# Mutating a minibinder against Mytilus TRIM2_3

The target was TRIM2_3 from Mytilus, possibly a single domain of the protein.

Target sequence: MKRKQIKETISLDSYNYGIALKDNQLIYSGYDKGIRMINLYDESISDIVRDNMPSECYIVTFRDNIYHTNNETNTVTCYNLQGEIQWNFQNKSVLMSPRGIDVDTDGNVYVVGFSSNNVVVISPDGHRYREILTRSDGLCNPTSLYYRGPMNQLVANYYNKAYLFNLN

Starting binder: MAAEELTKEEVLEILKEKVLEEAARNGIPVSDEHKAKVAKNLEEQAPGLTIEDMMAFISGSSNVKTITPEGRVKLRR

Structure prediction before any mutation:
């Protein structure tokens, strides 16, 4: 087996909007290319979803699923690695302009609503949800988040400031 | 619920944590040597990044161009 060489960079074949790592593969959202996967070892490219994506989207992977936010349609979508939709969540009264997304070890999906000023948790099957942080908790126009499962902490931003919330 | 504002250095530590978590979840071995390489790579890039940039990368934003199997990360400005 050939000894692996460290690469400084790999150029992607399109302008990229969402990106995640899975099994030595880089999964990304290209403007007019949909969701693609590039093997980091040989740079081979495969199409996962062949559809247009919005200019601002976020991607996270967990196990063999891809979770994607579409801020223009106000949807959160779970795809498998073959690009088949497993579920789609949309509730404009609760989640508007979704952006940053994270998934815990049980498959619960955490997403910020940029326009709804909240964090929504979606169940692993996509059918149930609850708000865990709102504007009254100090959340305003978040774009990104990070969920620390063991400590039940959430980090979210307001532009160039970041805040840690203890959910306990 | 009281929020605690984080410093840029604290956000950088979260970014390091996220990169290592992603590597582990994807079957990439996480040795002490690998952790040190990731930390050094991110520390070298951090002066050119804002907190907002780092948070966007943490959340899987499209601002990342490459990640190596050893966890070396090239963050976009």
């Amino acid at each position: 087996m050939k000894r692996k060489q460290i690469k400084e960079t790999i150029s992607l074949d399109s302008y990229n909007y969402g990106i995640a790592l899975k099994d030595n593969q880089l999964i990304y959202s290209g403007y007019d290319k949909g969701i693609r996967m590039i093997n980091l070892y040989d740079e081979s490219i495969s199409d996962i979803v062949r559809d247009n994506m919005p200019s601002e989207c976020y991607i996270v992977t967990f196990r063999d699923n891809i979770y994607h936010t579409n801020n223009e349609t106000n949807t959160v979508t779970c795809y498998n690695l073959q690009g088949e939709i497993q579920w789609n969540f949309q509730n404009k009264s609760v989640l508007m302009s979704p952006r940053g997304i994270d998934v815990d070890t049980d498959g619960n999906v955490y997403v910020v609503g940029f326009s709804s000023n909240n964090v929504v948790v979606i169940s692993p099957d996509g059918h149930r949800y609850r708000e865990i942080l709102t504007r009254s908790d100090g959340l305003c126009n978040p774009t990104s988040l990070y969920y620390r499962g063991p400590m039940n902490q959430l980090v979210a931003n307001y532009y160039n400031k970041a805040y840690l919330f203890n959910l306990n | 619920m009281a929020a605690e504002e984080l410093t840029k250095e604290e956000v950088l530590e979260i970014l390091k944590e996220k990169v290592l978590e992603e590597a582990a979840r994807n079957g990439i071995p996480v040795s002490d040597e690998h952790k040190a390489k990731v930390a050094k790579n991110l520390e070298e890039q951090a002066p050119g990044l804002t907190i907002e940039d780092m948070m966007a990368f943490i959340s899987g934003s499209s601002n990342v161009k490459t990640i190596t199997p050893e966890g070396r990360v090239k963050l976009r400005r």

None of these binders was made or assayed; all structures and binding effects are computed predictions.

## Isoleucine 14 to leucine, glutamate 70 to isoleucine

In the binder's first helix, Ile14 lay against target Tyr146 and Val155, while the loop residue Glu70 had no steady contact. The model indicated that these mutations probably raised affinity, and the candidate became the parent. Leu14 kept both neighbors and reached target Arg148, whereas Ile70 made no lasting contact. Leucine may have filled the site better, though neither mutation was tried alone.

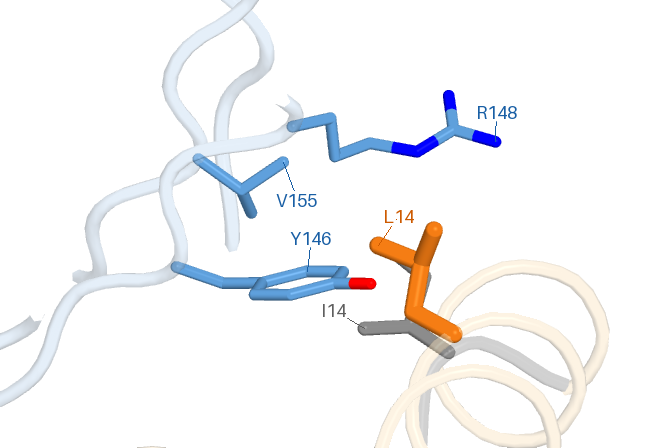
Isoleucine 14 to leucine beside target Tyr146, Arg148 and Val155, with the old side chain gray, the new one orange and target residues blue. The close-ups each come from a single predicted structure, whose polar contacts are dashed; the description keeps to bonds found in a majority of the models.

## Serine 62 to phenylalanine, arginine 77 to isoleucine

Binder loop residue Ser62 grazed target Asn16 through Ile19; the terminal Arg77 was free. Predicted binding showed essentially no change, so the parent stayed. In a shifted pose, Phe62 gained a backbone hydrogen bond with target Tyr17 and packed against Ile19, perhaps offset by binder Asn26 losing its bond to target Leu21.

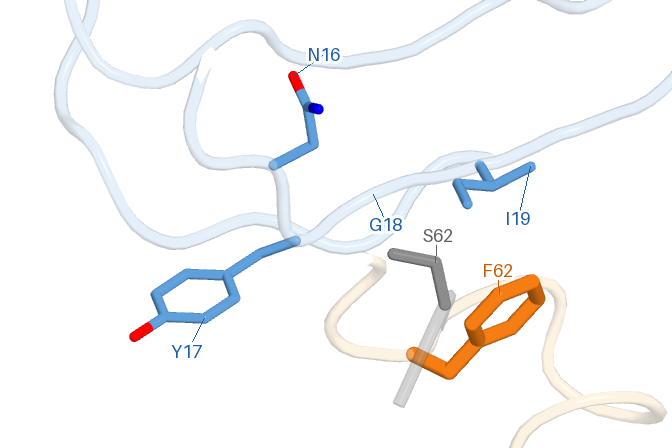
Serine 62 to phenylalanine beside target Asn16 through Ile19.

## Glutamate 4 to tyrosine, serine 62 to arginine, arginine 77 to threonine

Binder Glu4 shared a backbone hydrogen bond with target Leu164; Ser62 and Arg77 contributed little contact. Modelled binding was about the same, and the parent was retained. Tyr4 preserved the bond and Arg62 added one to target Tyr17. Both used the main chain, which may explain the tolerance for different side chains.

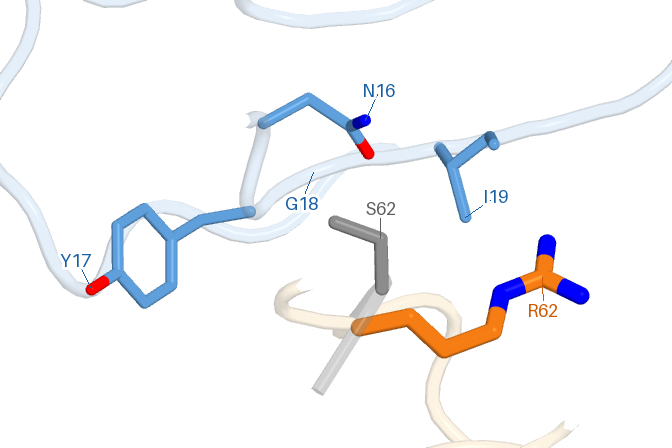
Serine 62 to arginine beside target Asn16 through Ile19.

## Glutamate 5 to aspartate, leucine 14 to arginine, glutamate 52 to proline

Binder Glu5 touched target Tyr163, Leu14 sat against Tyr146, Arg148 and Val155, and Glu52 met Tyr159 and Asn160. With these mutations, predicted binding was greatly reduced, and the candidate was dropped. No reliable pose emerged. Arginine would bring positive charge beside target Arg148, and proline could disturb the binder's third helix, but the causes could not be separated.

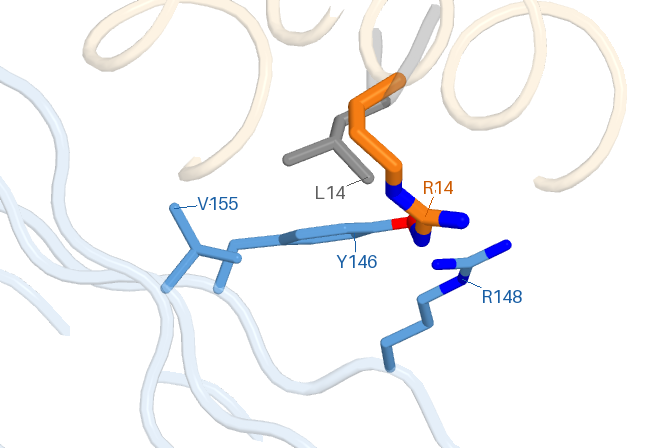
Leucine 14 to arginine beside target Tyr146, Arg148 and Val155.

## Serine 59 to lysine, glycine 71 to alanine

Ser59, in the binder's third helix, touched target Tyr58 and Ser144 and hydrogen-bonded to the Leu145 backbone; Gly71 had no stable partner. Binding was expected to fall far below that of the parent, which was kept. Lys59 bonded to the target Ile101 backbone instead, and the pose moved, suggesting that the site could not comfortably hold a long side chain.

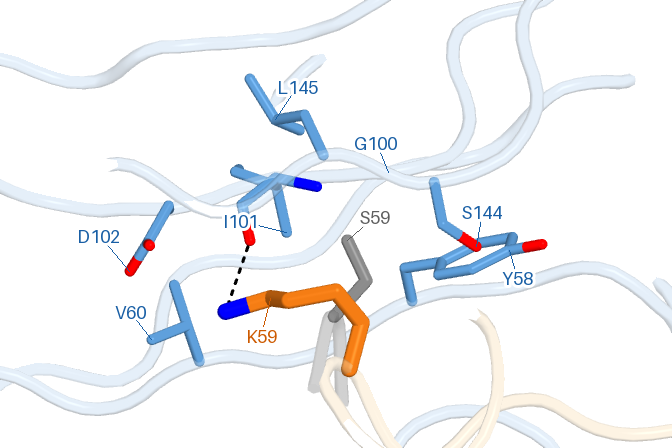
Serine 59 to lysine near target Tyr58, Ile101, Ser144 and Leu145.

## Glutamate 22 to isoleucine, isoleucine 58 to methionine

Binder Glu22 had no steady contact, and Ile58 rested on target Tyr146. According to the model, affinity probably rose, and this candidate became the parent. Met58 stayed on Tyr146 and Ile22 remained free, but the pose shifted: binder Arg25 and Ser59 gained hydrogen bonds to the backbones of target Val103 and Ile101, respectively. Flexible methionine may have let the helix settle.

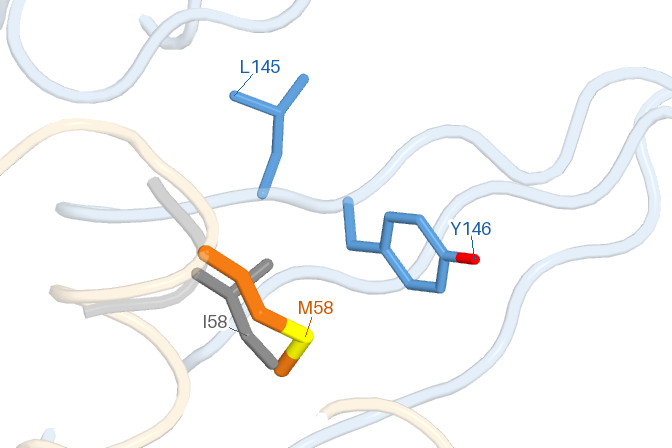
Isoleucine 58 to methionine beside target Leu145 and Tyr146.

## Glutamate 4 to lysine, asparagine 41 to aspartate, lysine 65 to leucine

Of these binder residues, only Glu4 held the target, through its backbone bond with Leu164. The computed change in binding was an increase, and the mutations were carried forward. Their own contacts were unchanged and did not explain it. In the adjusted pose, binder Ile22 packed on target Leu21 and binder Asn26 on target Lys22, although binder Glu21 neared the like-charged target Asp102.

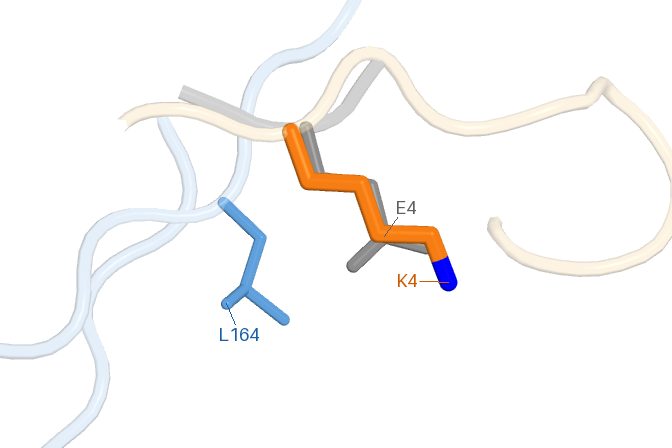
Glutamate 4 to lysine beside target Leu164.

## Isoleucine 22 to methionine, methionine 58 to aspartate

Binder Ile22 and Met58 covered target Leu21 and Tyr146, respectively. Predicted binding was much weaker, so the parent stood. The pose moved, Met22 only brushed Leu21, and Asp58 left Tyr146, forming a backbone bond with target Ile19. A short, charged side chain was probably a poor partner for the aromatic ring.

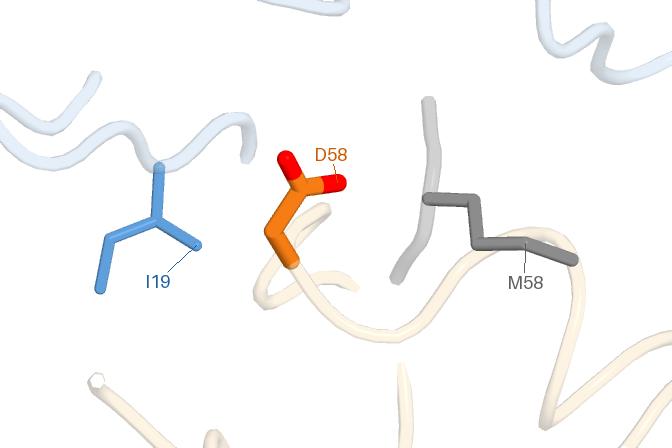
Methionine 58 to aspartate near target Ile19, with the old binder superimposed on the new pose.

## Glycine 60 to arginine, arginine 76 to alanine

In the binder's loops, Gly60 shared a backbone bond with target Ile59, and Arg76 bonded to the target Asn16 backbone. These mutations presumably reduced binding in the model and were discarded. Arg60 paired with target Ile19 instead, Ala76 lost the Asn16 bond, and binder Ser59 lost its main-chain pairing with target Ile101. Either added bulk at 60 or the shortening at 76 could have been responsible.

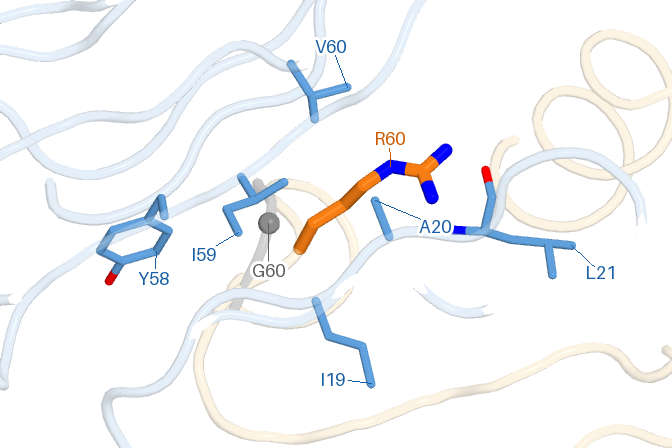
Glycine 60 to arginine near target Ile19, Tyr58 and Ile59.

## Methionine 55 to phenylalanine, proline 69 to lysine

Binder Met55 nestled among target Ser144, Leu145, Val155, Ala156, Asn157 and Ala162; Pro69 touched target Glu8 and Leu40. Binding was expected to drop sharply relative to the parent, which remained. Phe55 lost Ala156, Lys69 lost Glu8, and binder Leu6 and Ile51 both came off target Ala162. The rigid ring may have pushed these neighbors away.

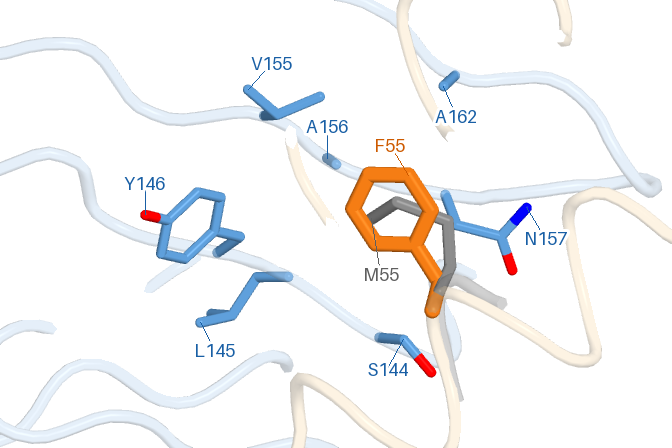
Methionine 55 to phenylalanine among target Ser144, Leu145, Val155, Asn157 and Ala162.

## Methionine 58 to valine, lysine 74 to aspartate

Binder Met58 lay on target Tyr146, and Lys74 skimmed target Thr9. The model suggested a large loss of affinity, and the candidate was set aside. Val58 still touched Tyr146 and Asp74 was free, while binder Arg25 and Ser59 slipped off target Phe62 and Gly100, respectively. Shorter, branched valine may have seated the helix differently, though the charge reversal could also have mattered.

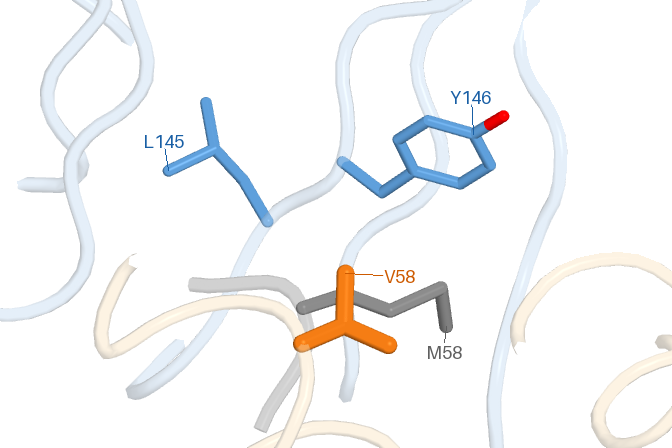
Methionine 58 to valine beside target Leu145 and Tyr146.

## Isoleucine 22 to glutamate, methionine 58 to alanine

Binder Ile22 packed against target Leu21, and Met58 against target Tyr146. The predicted effect on binding was a large decrease, leaving the parent in place. Glu22 lost its contact, and Ala58 merely grazed target Leu145. Removing two hydrophobic contacts together was the likely cost.

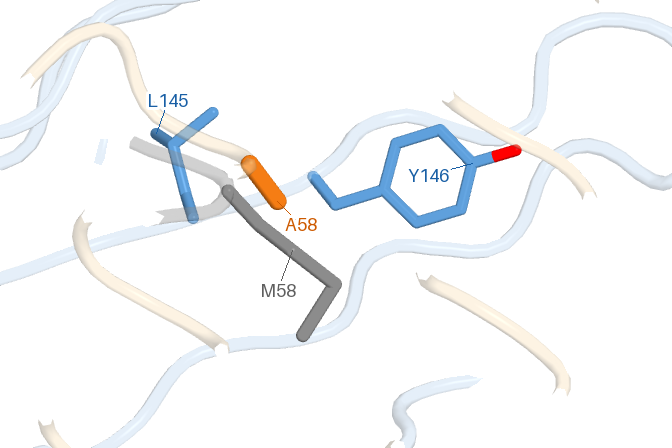
Methionine 58 to alanine beside target Leu145 and Tyr146.

## Serine 59 to isoleucine, arginine 76 to asparagine

Binder Ser59 hydrogen-bonded to the backbones of target Ile101 and Leu145, and Arg76 to that of Asn16. Modelled binding was weaker, and the parent was kept. Ile59 packed on target Tyr58, Gly100, Ser144 and Leu145, but both positions lost their hydrogen bonds. Nonpolar packing apparently did not compensate.

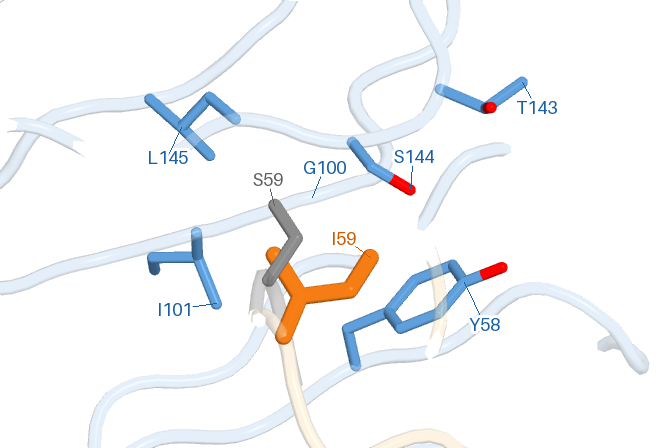
Serine 59 to isoleucine near target Tyr58, Gly100, Ile101, Ser144 and Leu145.

## Methionine 58 to isoleucine, isoleucine 70 to glutamate

Binder Met58 touched target Tyr146, and Ile70 now rested on target Glu8. With both starting residues restored, predicted binding was reduced, so the parent stayed. Ile58 retained Tyr146, but Glu70 left Glu8, possibly through charge repulsion. Binder Ser62 also lost hydrogen bonds to target Asn16 and Gly18.

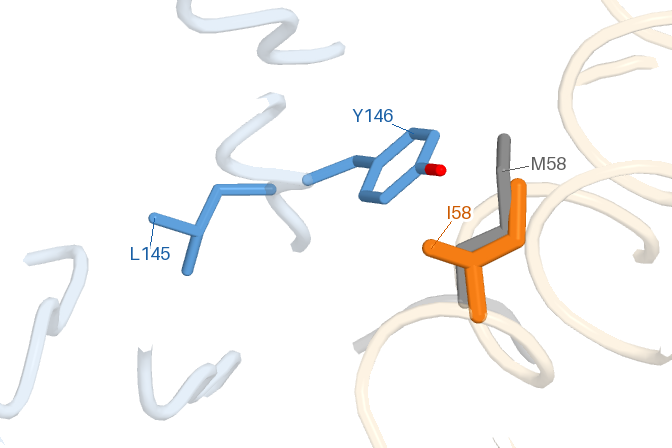
Methionine 58 to isoleucine beside target Leu145 and Tyr146.

## Glutamate 21 to phenylalanine, arginine 76 to methionine

Binder Glu21 sat near the negative charge of target Asp102, and Arg76 bonded to target Asn16. Binding was expected to decline from the parent's level, and the candidate was dropped. Phe21 removed the charge conflict and touched target Thr105, but Met76 could not donate arginine's side-chain hydrogen bond. That loss, with binder Ser62 loosening nearby, may have outweighed any relief.

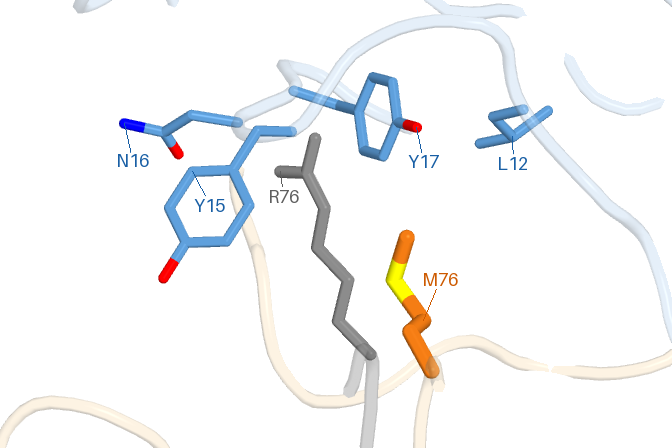
Arginine 76 to methionine near target Leu12, Tyr15, Asn16 and Tyr17.

## Isoleucine 28 to asparagine, serine 59 to valine

Binder loop residue Ile28 brushed target Leu21, while Ser59 bonded to target Ile101 and Leu145. Affinity probably fell, according to the model, and the parent was retained. Asn28 made no steady contact, and Val59 packed without either hydrogen bond. Valine is only somewhat larger than serine, so the missing hydroxyl was a plausible cause.

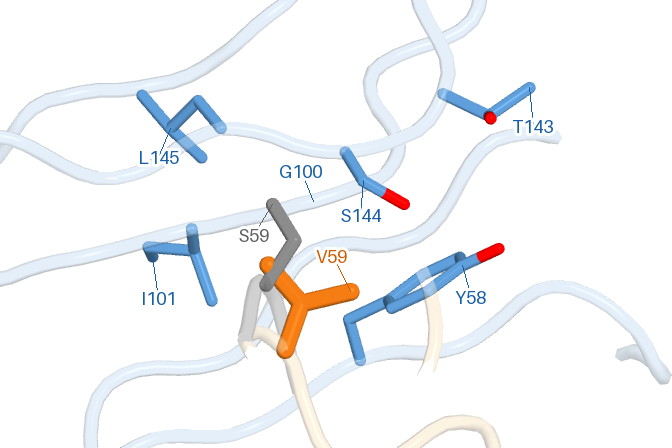
Serine 59 to valine near target Tyr58, Gly100, Ile101, Ser144 and Leu145.

## Lysine 18 to serine, glutamate 52 to arginine

Binder Lys18 formed a salt bridge with target Asp102 and touched Tyr146; Glu52 met target Tyr159 and Asn160. The computed change in binding was a decrease, and the parent stood. Arg52 kept its predecessor's contacts and Ser18 still touched Tyr146, leaving the broken salt bridge as the likelier explanation.

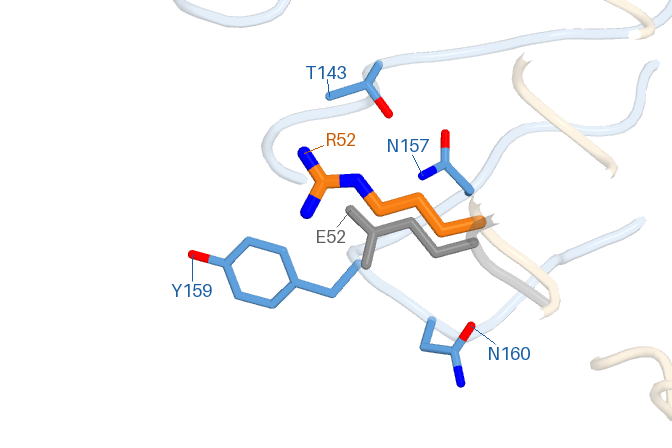
Glutamate 52 to arginine near target Asn157, Tyr159 and Asn160.

## Alanine 2 to valine, glutamate 5 to serine

Near the binder's N-terminus, Ala2 skimmed target Leu164 and Glu5 lay on target Tyr163. Predicted binding was about the same, and the parent was kept. Val2 and Ser5 reproduced those contacts, suggesting that the Tyr163 contact did not need a charge.

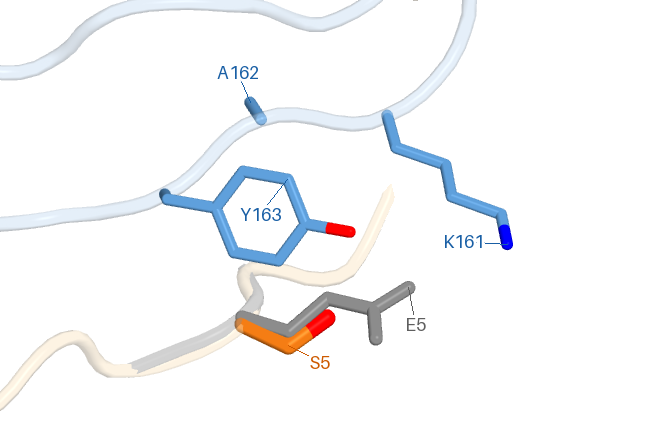
Glutamate 5 to serine beside target Lys161, Ala162 and Tyr163.

## The best binder

The last parent was the best design, predicted to bind far better than the start, with a confidently modelled interface. It carried Lys4, Leu14, Ile22, Asp41, Met58, Leu65 and Ile70.

Final binder: MAAKELTKEEVLELLKEKVLEIAARNGIPVSDEHKAKVAKDLEEQAPGLTIEDMMAFMSGSSNVLTITPIGRVKLRR

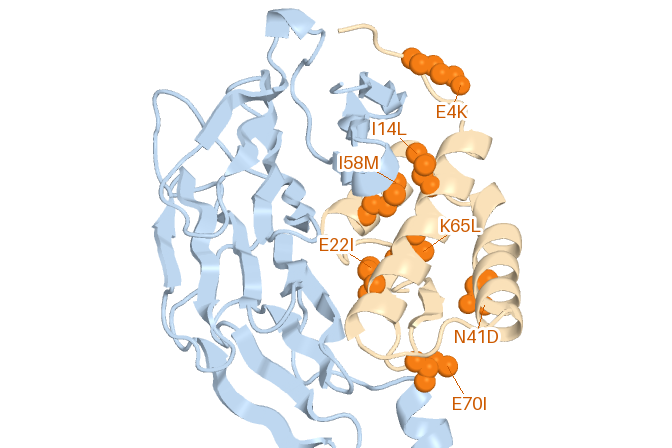
The final complex, with the target pale blue, the binder pale orange and side chains that differ from the start as orange spheres.

## What the predictions favored

Because mutations came in groups, these preferences are inferences. The predictions favored hydrophobic binder side chains at the core: Leu14 and Met58 on target Tyr146, and flexible Met55 beside target Val155 and Ala162, flanked by binder Leu6 and Ile51. At the edges, they favored Ile22 on target Leu21 and Ile70 by target Glu8.

The preferred polar anchors were binder Ser59 against the target Ile101 and Leu145 backbones, Lys18 against target Asp102, and Arg76 against target Asn16. Binder Glu17 also paired with target Arg148, though it was never varied. Binder positions 2, 4, 5, 62 and 77 tolerated substitution.

The predictions argued against charge at binder position 14, a ring at 55, short, branched or charged residues at 58, proline at 52, bulk at 60, and trading the polar anchors for side chains unable to make their bonds.